# Designing a nanobody against a bacterial nucleoside phosphorylase

The target is a bacterial pyrimidine/purine nucleoside phosphorylase. Its site consists of beta strands and neighboring loops, mixing aromatic, polar and charged side chains.

Target sequence: MSDKFDNVSVGKKANVFFDGKCVSHSVFFPDGSRKTVGVILPGSQLTFNVGAPELMEITSGTCDVKIAGEAAFKTYTAGTSFKVAENGSFDIHAKDEVNYVCSFG

Starting nanobody: QVQLQESGGGLVQAGGSLRLSCAASGSIDNVLLEGWYRQAPGKEREFVAGITEFDRLTYADSVKGRFTISRDNAKNTVYLQMNSLKPEDTAVYYCAVKGYRVDTKTNTMGSEYYYWGQGTQVTVSS

Predicted complex (target, then binder):
Amino acid sequence: MSDKFDNVSVGKKANVFFDGKCVSHSVFFPDGSRKTVGVILPGSQLTFNVGAPELMEITSGTCDVKIAGEAAFKTYTAGTSFKVAENGSFDIHAKDEVNYVCSFG
Amino acid sequence: QVQLQESGGGLVQAGGSLRLSCAASGSIDNVLLEGWYRQAPGKEREFVAGITEFDRLTYADSVKGRFTISRDNAKNTVYLQMNSLKPEDTAVYYCAVKGYRVDTKTNTMGSEYYYWGQGTQVTVSS
């Protein structure tokens, strides 16, 4: 998998969550889709709300994730991913610096 | 608030042409795609054609080569030129704008929204 996106526009204003514990930028593709690329700081324990359905792909680091409605946390590392349904939520506990790509829809 | 108004629908013989227009009014922020969808009776609404902010044109396979989407930014209007129409193109055609929103105050990573026109009927007779 490539570590770069080609032929995209990048939103200049960062999306800043939880007072800076998670920061991302929107990336816009020619086909009209949007992804975000972001980082979650080490030791963060965050709960995100989900609007559109999401695919969260972990690109570096290690985190534990519990999706609302599931019984337990599961560990994710680079090259792994999880999906969250429309209007869902998830808890994410970053053990170290976690980088991700989030896709919507 | 965005208001979308379609025009140009009607009855046409197979092989004929129609041109649909979609005039947009109001404020449009965070646009991913502007375009057209259609819905035949008893079927789900399906994508027809769209324009992204990269001016990239996309078409459903079933209309490729027959339909052309274009935009007049001065008039805030999107057009769908439909040539070589077939009976299976019969549907209500909806103008659509796909947008997105990020809400960092509620820690919501993203939502996608569609704004829809009221639809215009296209009927293609054999």
């Amino acid at each position: 998998m490539s570590d770069k996106f080609d032929n995209v526009s990048v939103g200049k204003k960062a999306n800043v969550f939880f007072d800076g514990k998670c920061v991302s930028h929107s990336v816009f593709f020619p086909d009209g889709s949007r992804k975000t690329v972001g980082v979650i700081l080490p030791g963060s324990q965050l709960t995100f709300n989900v609007g559109a359905p999401e695919l969260m792909e972990i690109t570096s680091g290690t985190c534990d994730v519990k999706i609302a409605g599931e019984a337990a946390f599961k560990t994710y590392t680079a090259g792994t991913s999880f999906k969250v349904a429309e209007n869902g939520s998830f808890d994410i506990h970053a053990k170290d610096e976690v980088n991700y790509v989030c896709s919507f829809g | 608030q965005v208001q979308l108004q379609e025009s140009g629908g009607g009855l046409v013989q197979a092989g004929g042409s129609l041109r649909l227009s979609c005039a947009a009014s109001g404020s449009i922020d965070n646009v991913l795609l502007e375009g057209w969808y259609r819905q035949a009776p008893g079927k789900e609404r399906e994508f027809v054609a769209g324009i992204t902010e990269f001016d990239r044109l996309t078409y459903a396979d079933s209309v490729k080569g027959r339909f052309t989407i274009s935009r007049d930014n001065a008039k805030n209007t999107v057009y769908l030129q439909m040539n070589s129409l077939k009976p299976e193109d019969t549907a209500v055609y909806y103008c659509a704008v796909k947008g997105y929103r990020v809400d960092t105050k509620t820690n919501t990573m993203g939502s996608e929204y569609y704004y829809w026109g009221q639809g215009t009927q296209v009927t293609v007779s054999s």

All structures and binding effects described here are computed rather than measured. Numbering runs sequentially along each chain, without an antibody scheme.

At the start, the binder's CDR1 touches target F28 and R34, and CDR2 lies around target P30. CDR3 reaches across target F17, F28 and the stretch from N49 to A52.

## Trial 1

What happens when binder G110, in CDR3, gains a hydrophobic side chain through G110L?

Result: The mutation is predicted to diminish binding greatly. G110 forms backbone hydrogen bonds with target G51 and A52, whereas the leucine variant cannot be placed reliably. Such a close backbone approach may require glycine's small size or flexibility. The starting design remains the baseline.

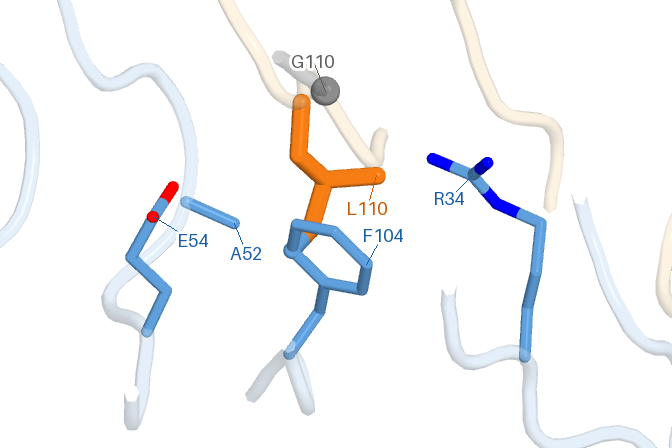
G110L is shown with the old residue in gray, the new in orange, and target R34, A52, E54 and F104 in blue. The close-ups each come from a single predicted structure, whose polar contacts are dashed; only those that persist from model to model count as bonds in the text.

## Trial 2

How does T108I, which replaces a CDR3 hydroxyl with hydrocarbon, affect the binder?

Result: The predicted effect is positive, and T108I enters the baseline. Both residues rest against target N49, but isoleucine may offer more packing surface while keeping threonine's beta branching. Next door, binder M109 trades its backbone hydrogen bond with target N49 for one with R34, so a loop adjustment may also contribute.

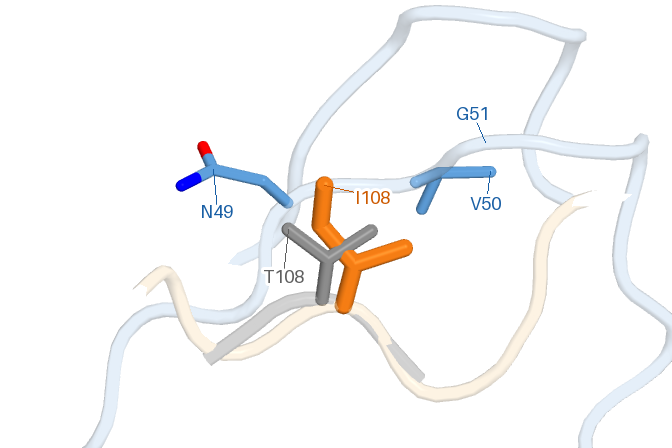
T108I is shown with target N49, V50 and G51.

## Trial 3

What follows from Y100L, an aromatic-to-aliphatic mutation in the binder's CDR3?

Result: There is a large predicted loss. Binder Y100 lies against target F28 and R34, while the leucine variant has no dependable modelled pose. A flat ring probably suits these phenyl and guanidinium groups better than a branched chain does.

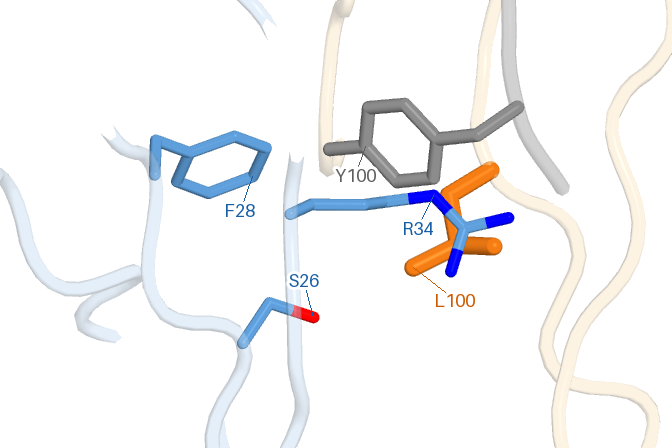
Binder Y100L is shown with target S26, F28 and R34.

## Trial 4

How does the binder fare with a negative charge from G110D?

Result: It is far less likely to bind, by the model. D110 makes a salt bridge with target R34, touches F104 and bonds to the G51 backbone, but glycine's backbone bond with target A52 disappears. As with leucine, a side chain here may disturb the loop's fit, even with a complementary charge.

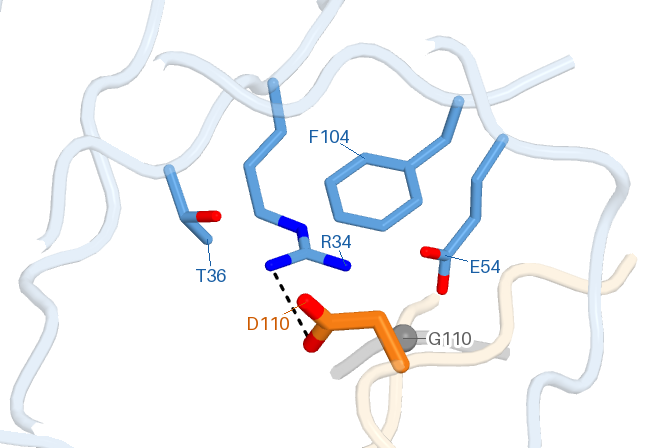
G110D is shown with target R34, T36, E54 and F104.

## Trial 5

What does the longer, unbranched side chain of binder I108M do?

Result: The mutation is computed to be unfavorable, so I108 stays. Methionine keeps the contact with target N49 and also reaches G51. Its flexibility may cost more than that reach returns, whereas beta-branched isoleucine tends to support an extended backbone.

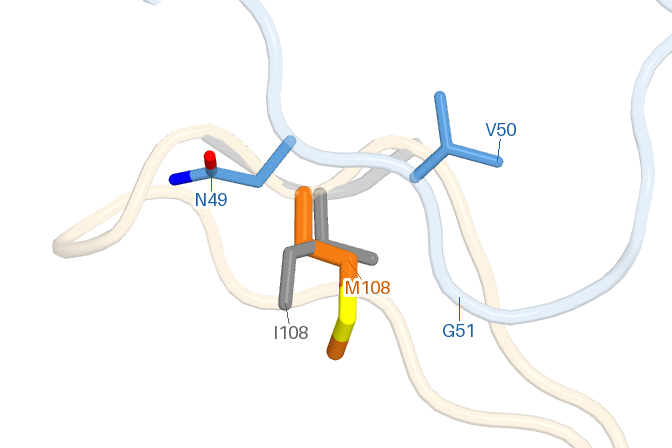
I108M is shown with target N49, V50 and G51.

## Trial 6

Binder E112D shortens a CDR3 side chain while keeping its charge. What is the effect?

Result: It is predicted to diminish binding sharply. E112 rests on target A52, while D112 instead forms a salt bridge with target R34. Binder G110 also loses its backbone bond to target A52, suggesting that glutamate's length helps seat this part of the loop.

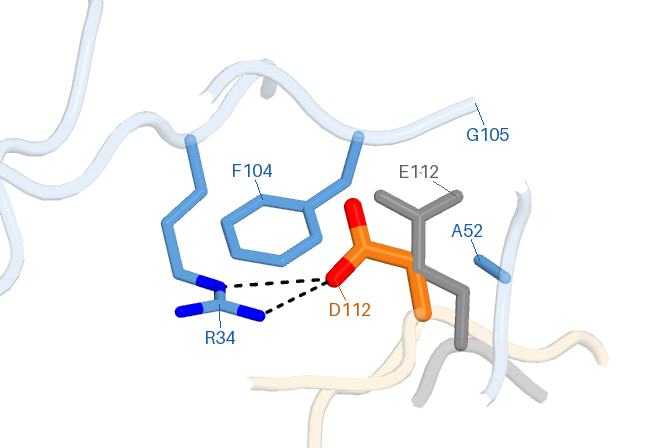
E112D is shown with target R34, A52, F104 and G105.

## Trial 7

What if Y100N gives the binder a small polar amide?

Result: The predicted effect is strongly negative. Asparagine touches and hydrogen-bonds to target R34 but lacks tyrosine's contact with target F28. Together with Y100L, this points to a need for a ring broad enough to span both.

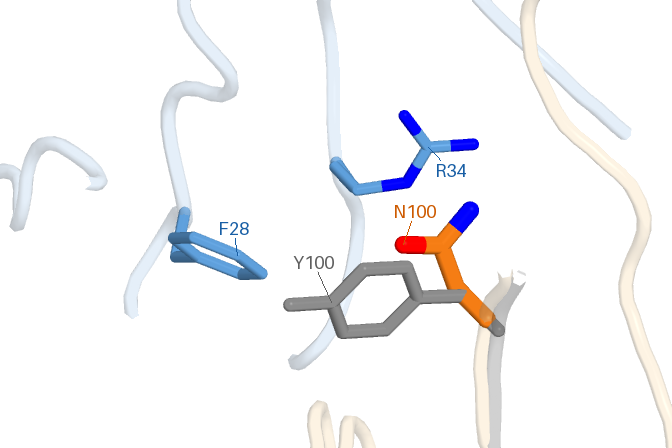
Binder Y100N is shown with target F28 and R34.

## Trial 8

How does E112A, trimming glutamate to a methyl group, change the binder?

Result: The mutation brings a large predicted loss. Alanine only grazes target A52, and binder G110 again loses its backbone bond there. Since aspartate behaves similarly, reach appears to matter in a way that charge alone cannot replace.

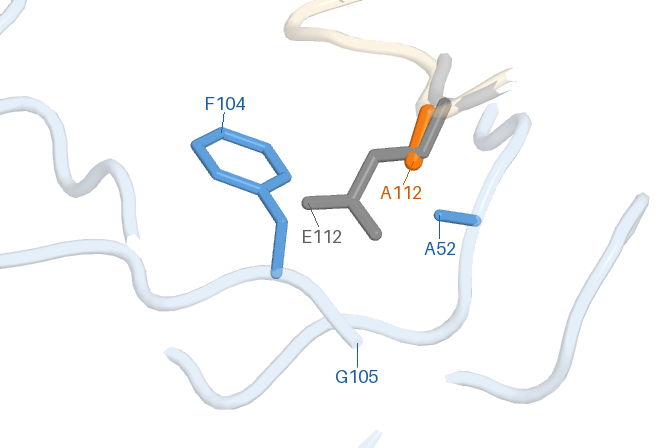
E112A is shown with target A52, F104 and G105.

## Trial 9

What do V102T and G110R do together in the binder's CDR3?

Result: The pair is computed to be highly unfavorable. V102 sits against target N15 and F17, whereas T102 holds no lasting contact. R110 gives up glycine's bond to target A52 and reaches N15 and F104, but brings positive charge near target R34. Either mutation could be responsible, though the outcome fits the other replacements of G110.

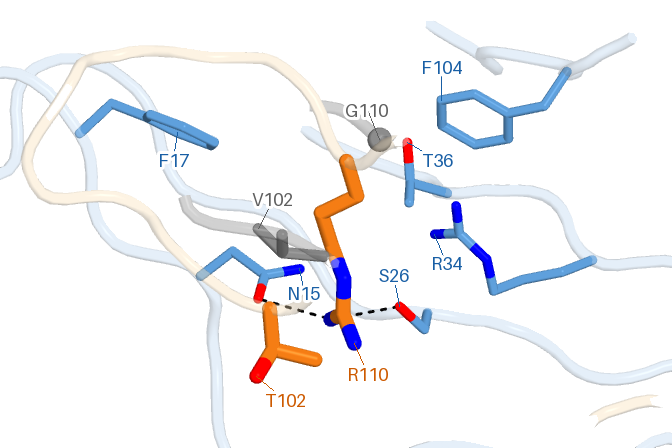
G110R and V102T are shown with target N15, F17, S26, R34, T36 and F104.

## Trial 10

Binder N107L swaps a CDR3 amide for a similarly sized hydrocarbon. How does it fare?

Result: The design is much less likely to bind, by the model. Leucine keeps the contact with target F18 and the backbone bond with N49, but loses F17. Binder I108 also slips off target N49. Asparagine's planar amide may fit here better, despite the hydrophobic neighbors.

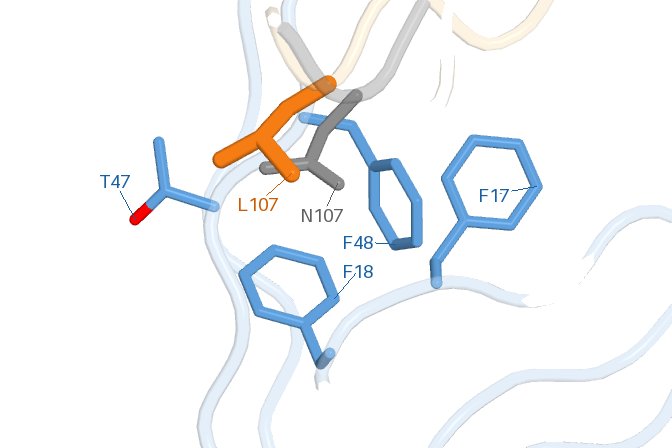
N107L is shown with target F17, F18, T47 and F48.

## Trial 11

What happens when binder E53Q removes a charge from CDR2 while M109E adds one to CDR3?

Result: Together they are predicted to boost binding, and both join T108I in the baseline. M109 sits among target F48, E54, M56, Y100, C102 and F104. E109 instead lies against target F17, T36, Y100 and F104, and hydrogen-bonds to S24, T36 and Y100. These hydroxyl-bearing residues plausibly accommodate a carboxylate within an aromatic pocket.

Binder E53 has no persistent contact, and Q53 only brushes target F28. Nearby, binder R56 gains a hydrogen bond to target N7, while binder T52 loses its bond to target P30. Neither mutation is tested alone, so the credit cannot be divided.

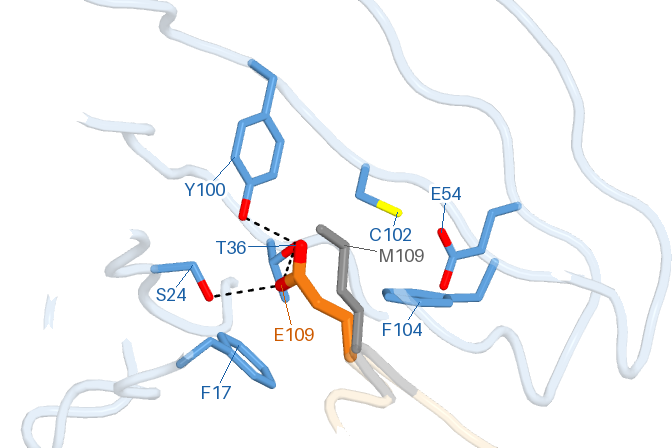
M109E is shown with target F17, S24, T36, E54, Y100, C102 and F104.

## Trial 12

How does the binder respond to K98N and T104S, both of which shrink CDR3 side chains?

Result: The predicted loss is large. T104 touches target N15, V16 and F17, but serine retains only F17. K98 skims target G32 and S33, while N98 makes no stable contact. Losing threonine's methyl may loosen the packing, although the lysine replacement could also matter.

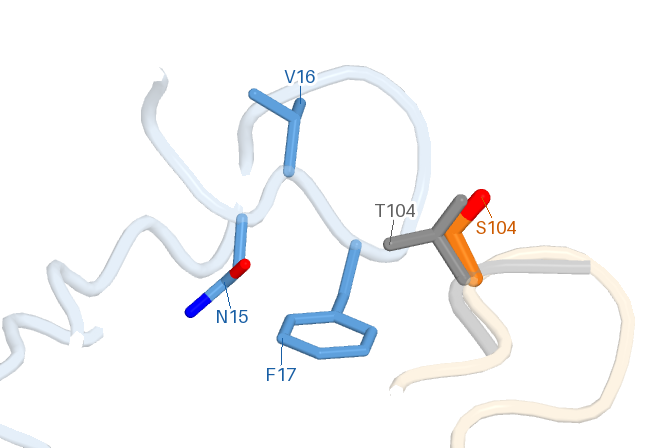
T104S is shown with target N15, V16 and F17.

## Trial 13

What does Q53V, a hydrophobic mutation in the binder's CDR2, do?

Result: Its predicted effect is negative, so Q53 stays. Valine settles against target F28, which glutamine hardly reaches, but binder R56 loses contact with target P30. The closer local packing may come at the expense of the wider CDR2 fit.

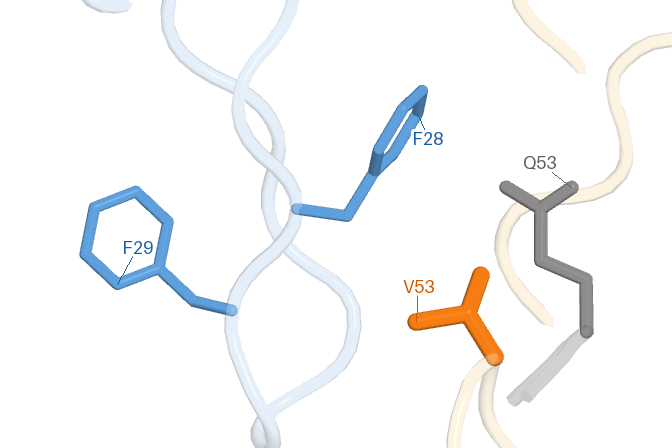
Q53V is shown with target F28 and F29.

## Trial 14

What follows from combining binder I108L and E109Y?

Result: The combination is predicted to diminish binding greatly. L108 adds target V50 to the N49 contact. Y109 keeps hydrogen bonds to target T36 and Y100 and newly touches F48, E54 and C102, but lacks glutamate's bond to S24 and its backbone bond to R34. The broader packing does not explain the outcome. The ring's bulk, the lost bonds or the loss of beta branching at 108 may be responsible.

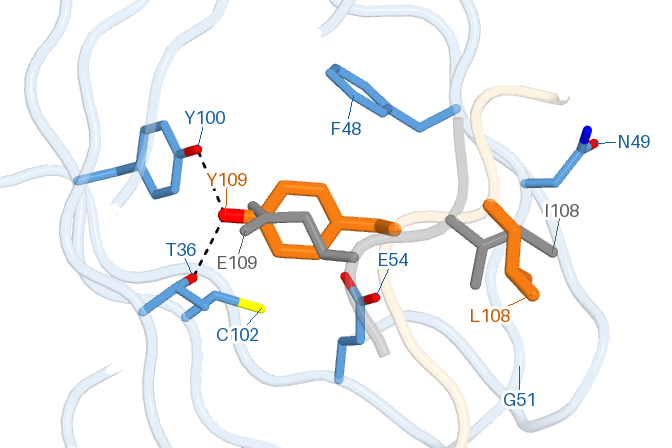
E109Y and I108L are shown with target T36, F48, N49, G51, E54, Y100 and C102.

## Trial 15

How does T52Y, placing an aromatic ring in CDR2, affect the binder?

Result: It is less likely to bind, by the model. T52 lightly brushes the target from F29 to G32, while tyrosine rests against D31 and G32. Binder L32 meanwhile loses contact with target R34, so accommodating the ring may shift CDR1.

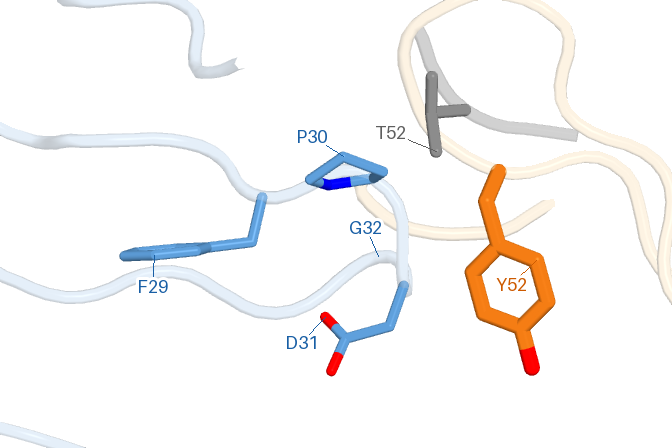
T52Y is shown with target F29, P30, D31 and G32.

## Trial 16

What happens when T58N puts an amide in the binder's CDR2?

Result: The mutation is computed to be favorable and enters the baseline. Both residues hydrogen-bond to the backbone of target P30, but asparagine also lies against target D31. Its longer reach probably adds packing while preserving the bond.

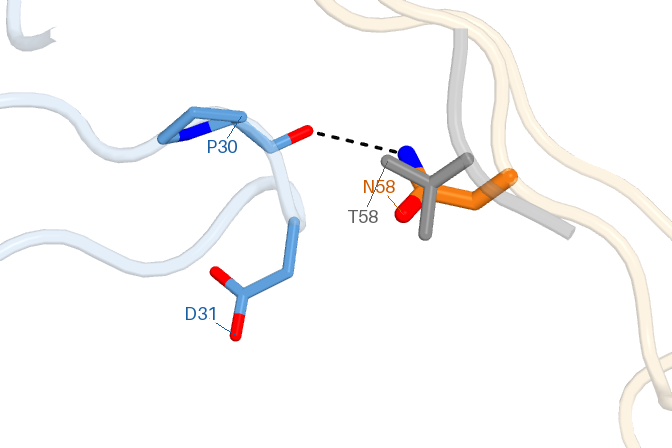
T58N is shown with target P30 and D31.

## The final design

The best design carries E53Q, T58N, T108I and M109E. It shows a large predicted gain over the start, and its interface is modelled with confidence.

Final nanobody: QVQLQESGGGLVQAGGSLRLSCAASGSIDNVLLEGWYRQAPGKEREFVAGITQFDRLNYADSVKGRFTISRDNAKNTVYLQMNSLKPEDTAVYYCAVKGYRVDTKTNIEGSEYYYWGQGTQVTVSS

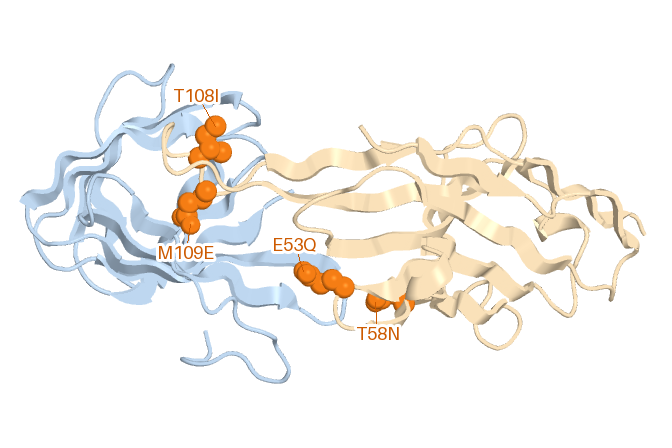
The final complex is shown with the target in pale blue, the binder in pale orange, and side chains that differ from the start as orange spheres.

## What this target wants

CDR3 carries most of the modelled interface. The predictions favor an aromatic ring at binder 100 against target F28 and R34, asparagine at 107 beside target F17 and F18, and beta-branched, hydrophobic isoleucine at 108 over target N49. Near target A52, they favor glycine at binder 110 and the full length of glutamate at 112.

Paired mutations give less certain support for binder E109 among target S24, T36 and Y100, and for binder V102 and T104 along target N15 and F17. In CDR2, the predictions prefer small T52, polar Q53, and N58 against target P30 and D31. Binder L32, F54 and R56 also make contact, but their alternatives are untested.

The predictions argue against adding a side chain at binder 110, shortening 112, removing the ring at 100, or placing leucine at 107, tyrosine at 52 or valine at 53. Extra packing, or a new salt bridge to target R34, often fails to bring a predicted gain when existing contacts are given up for it.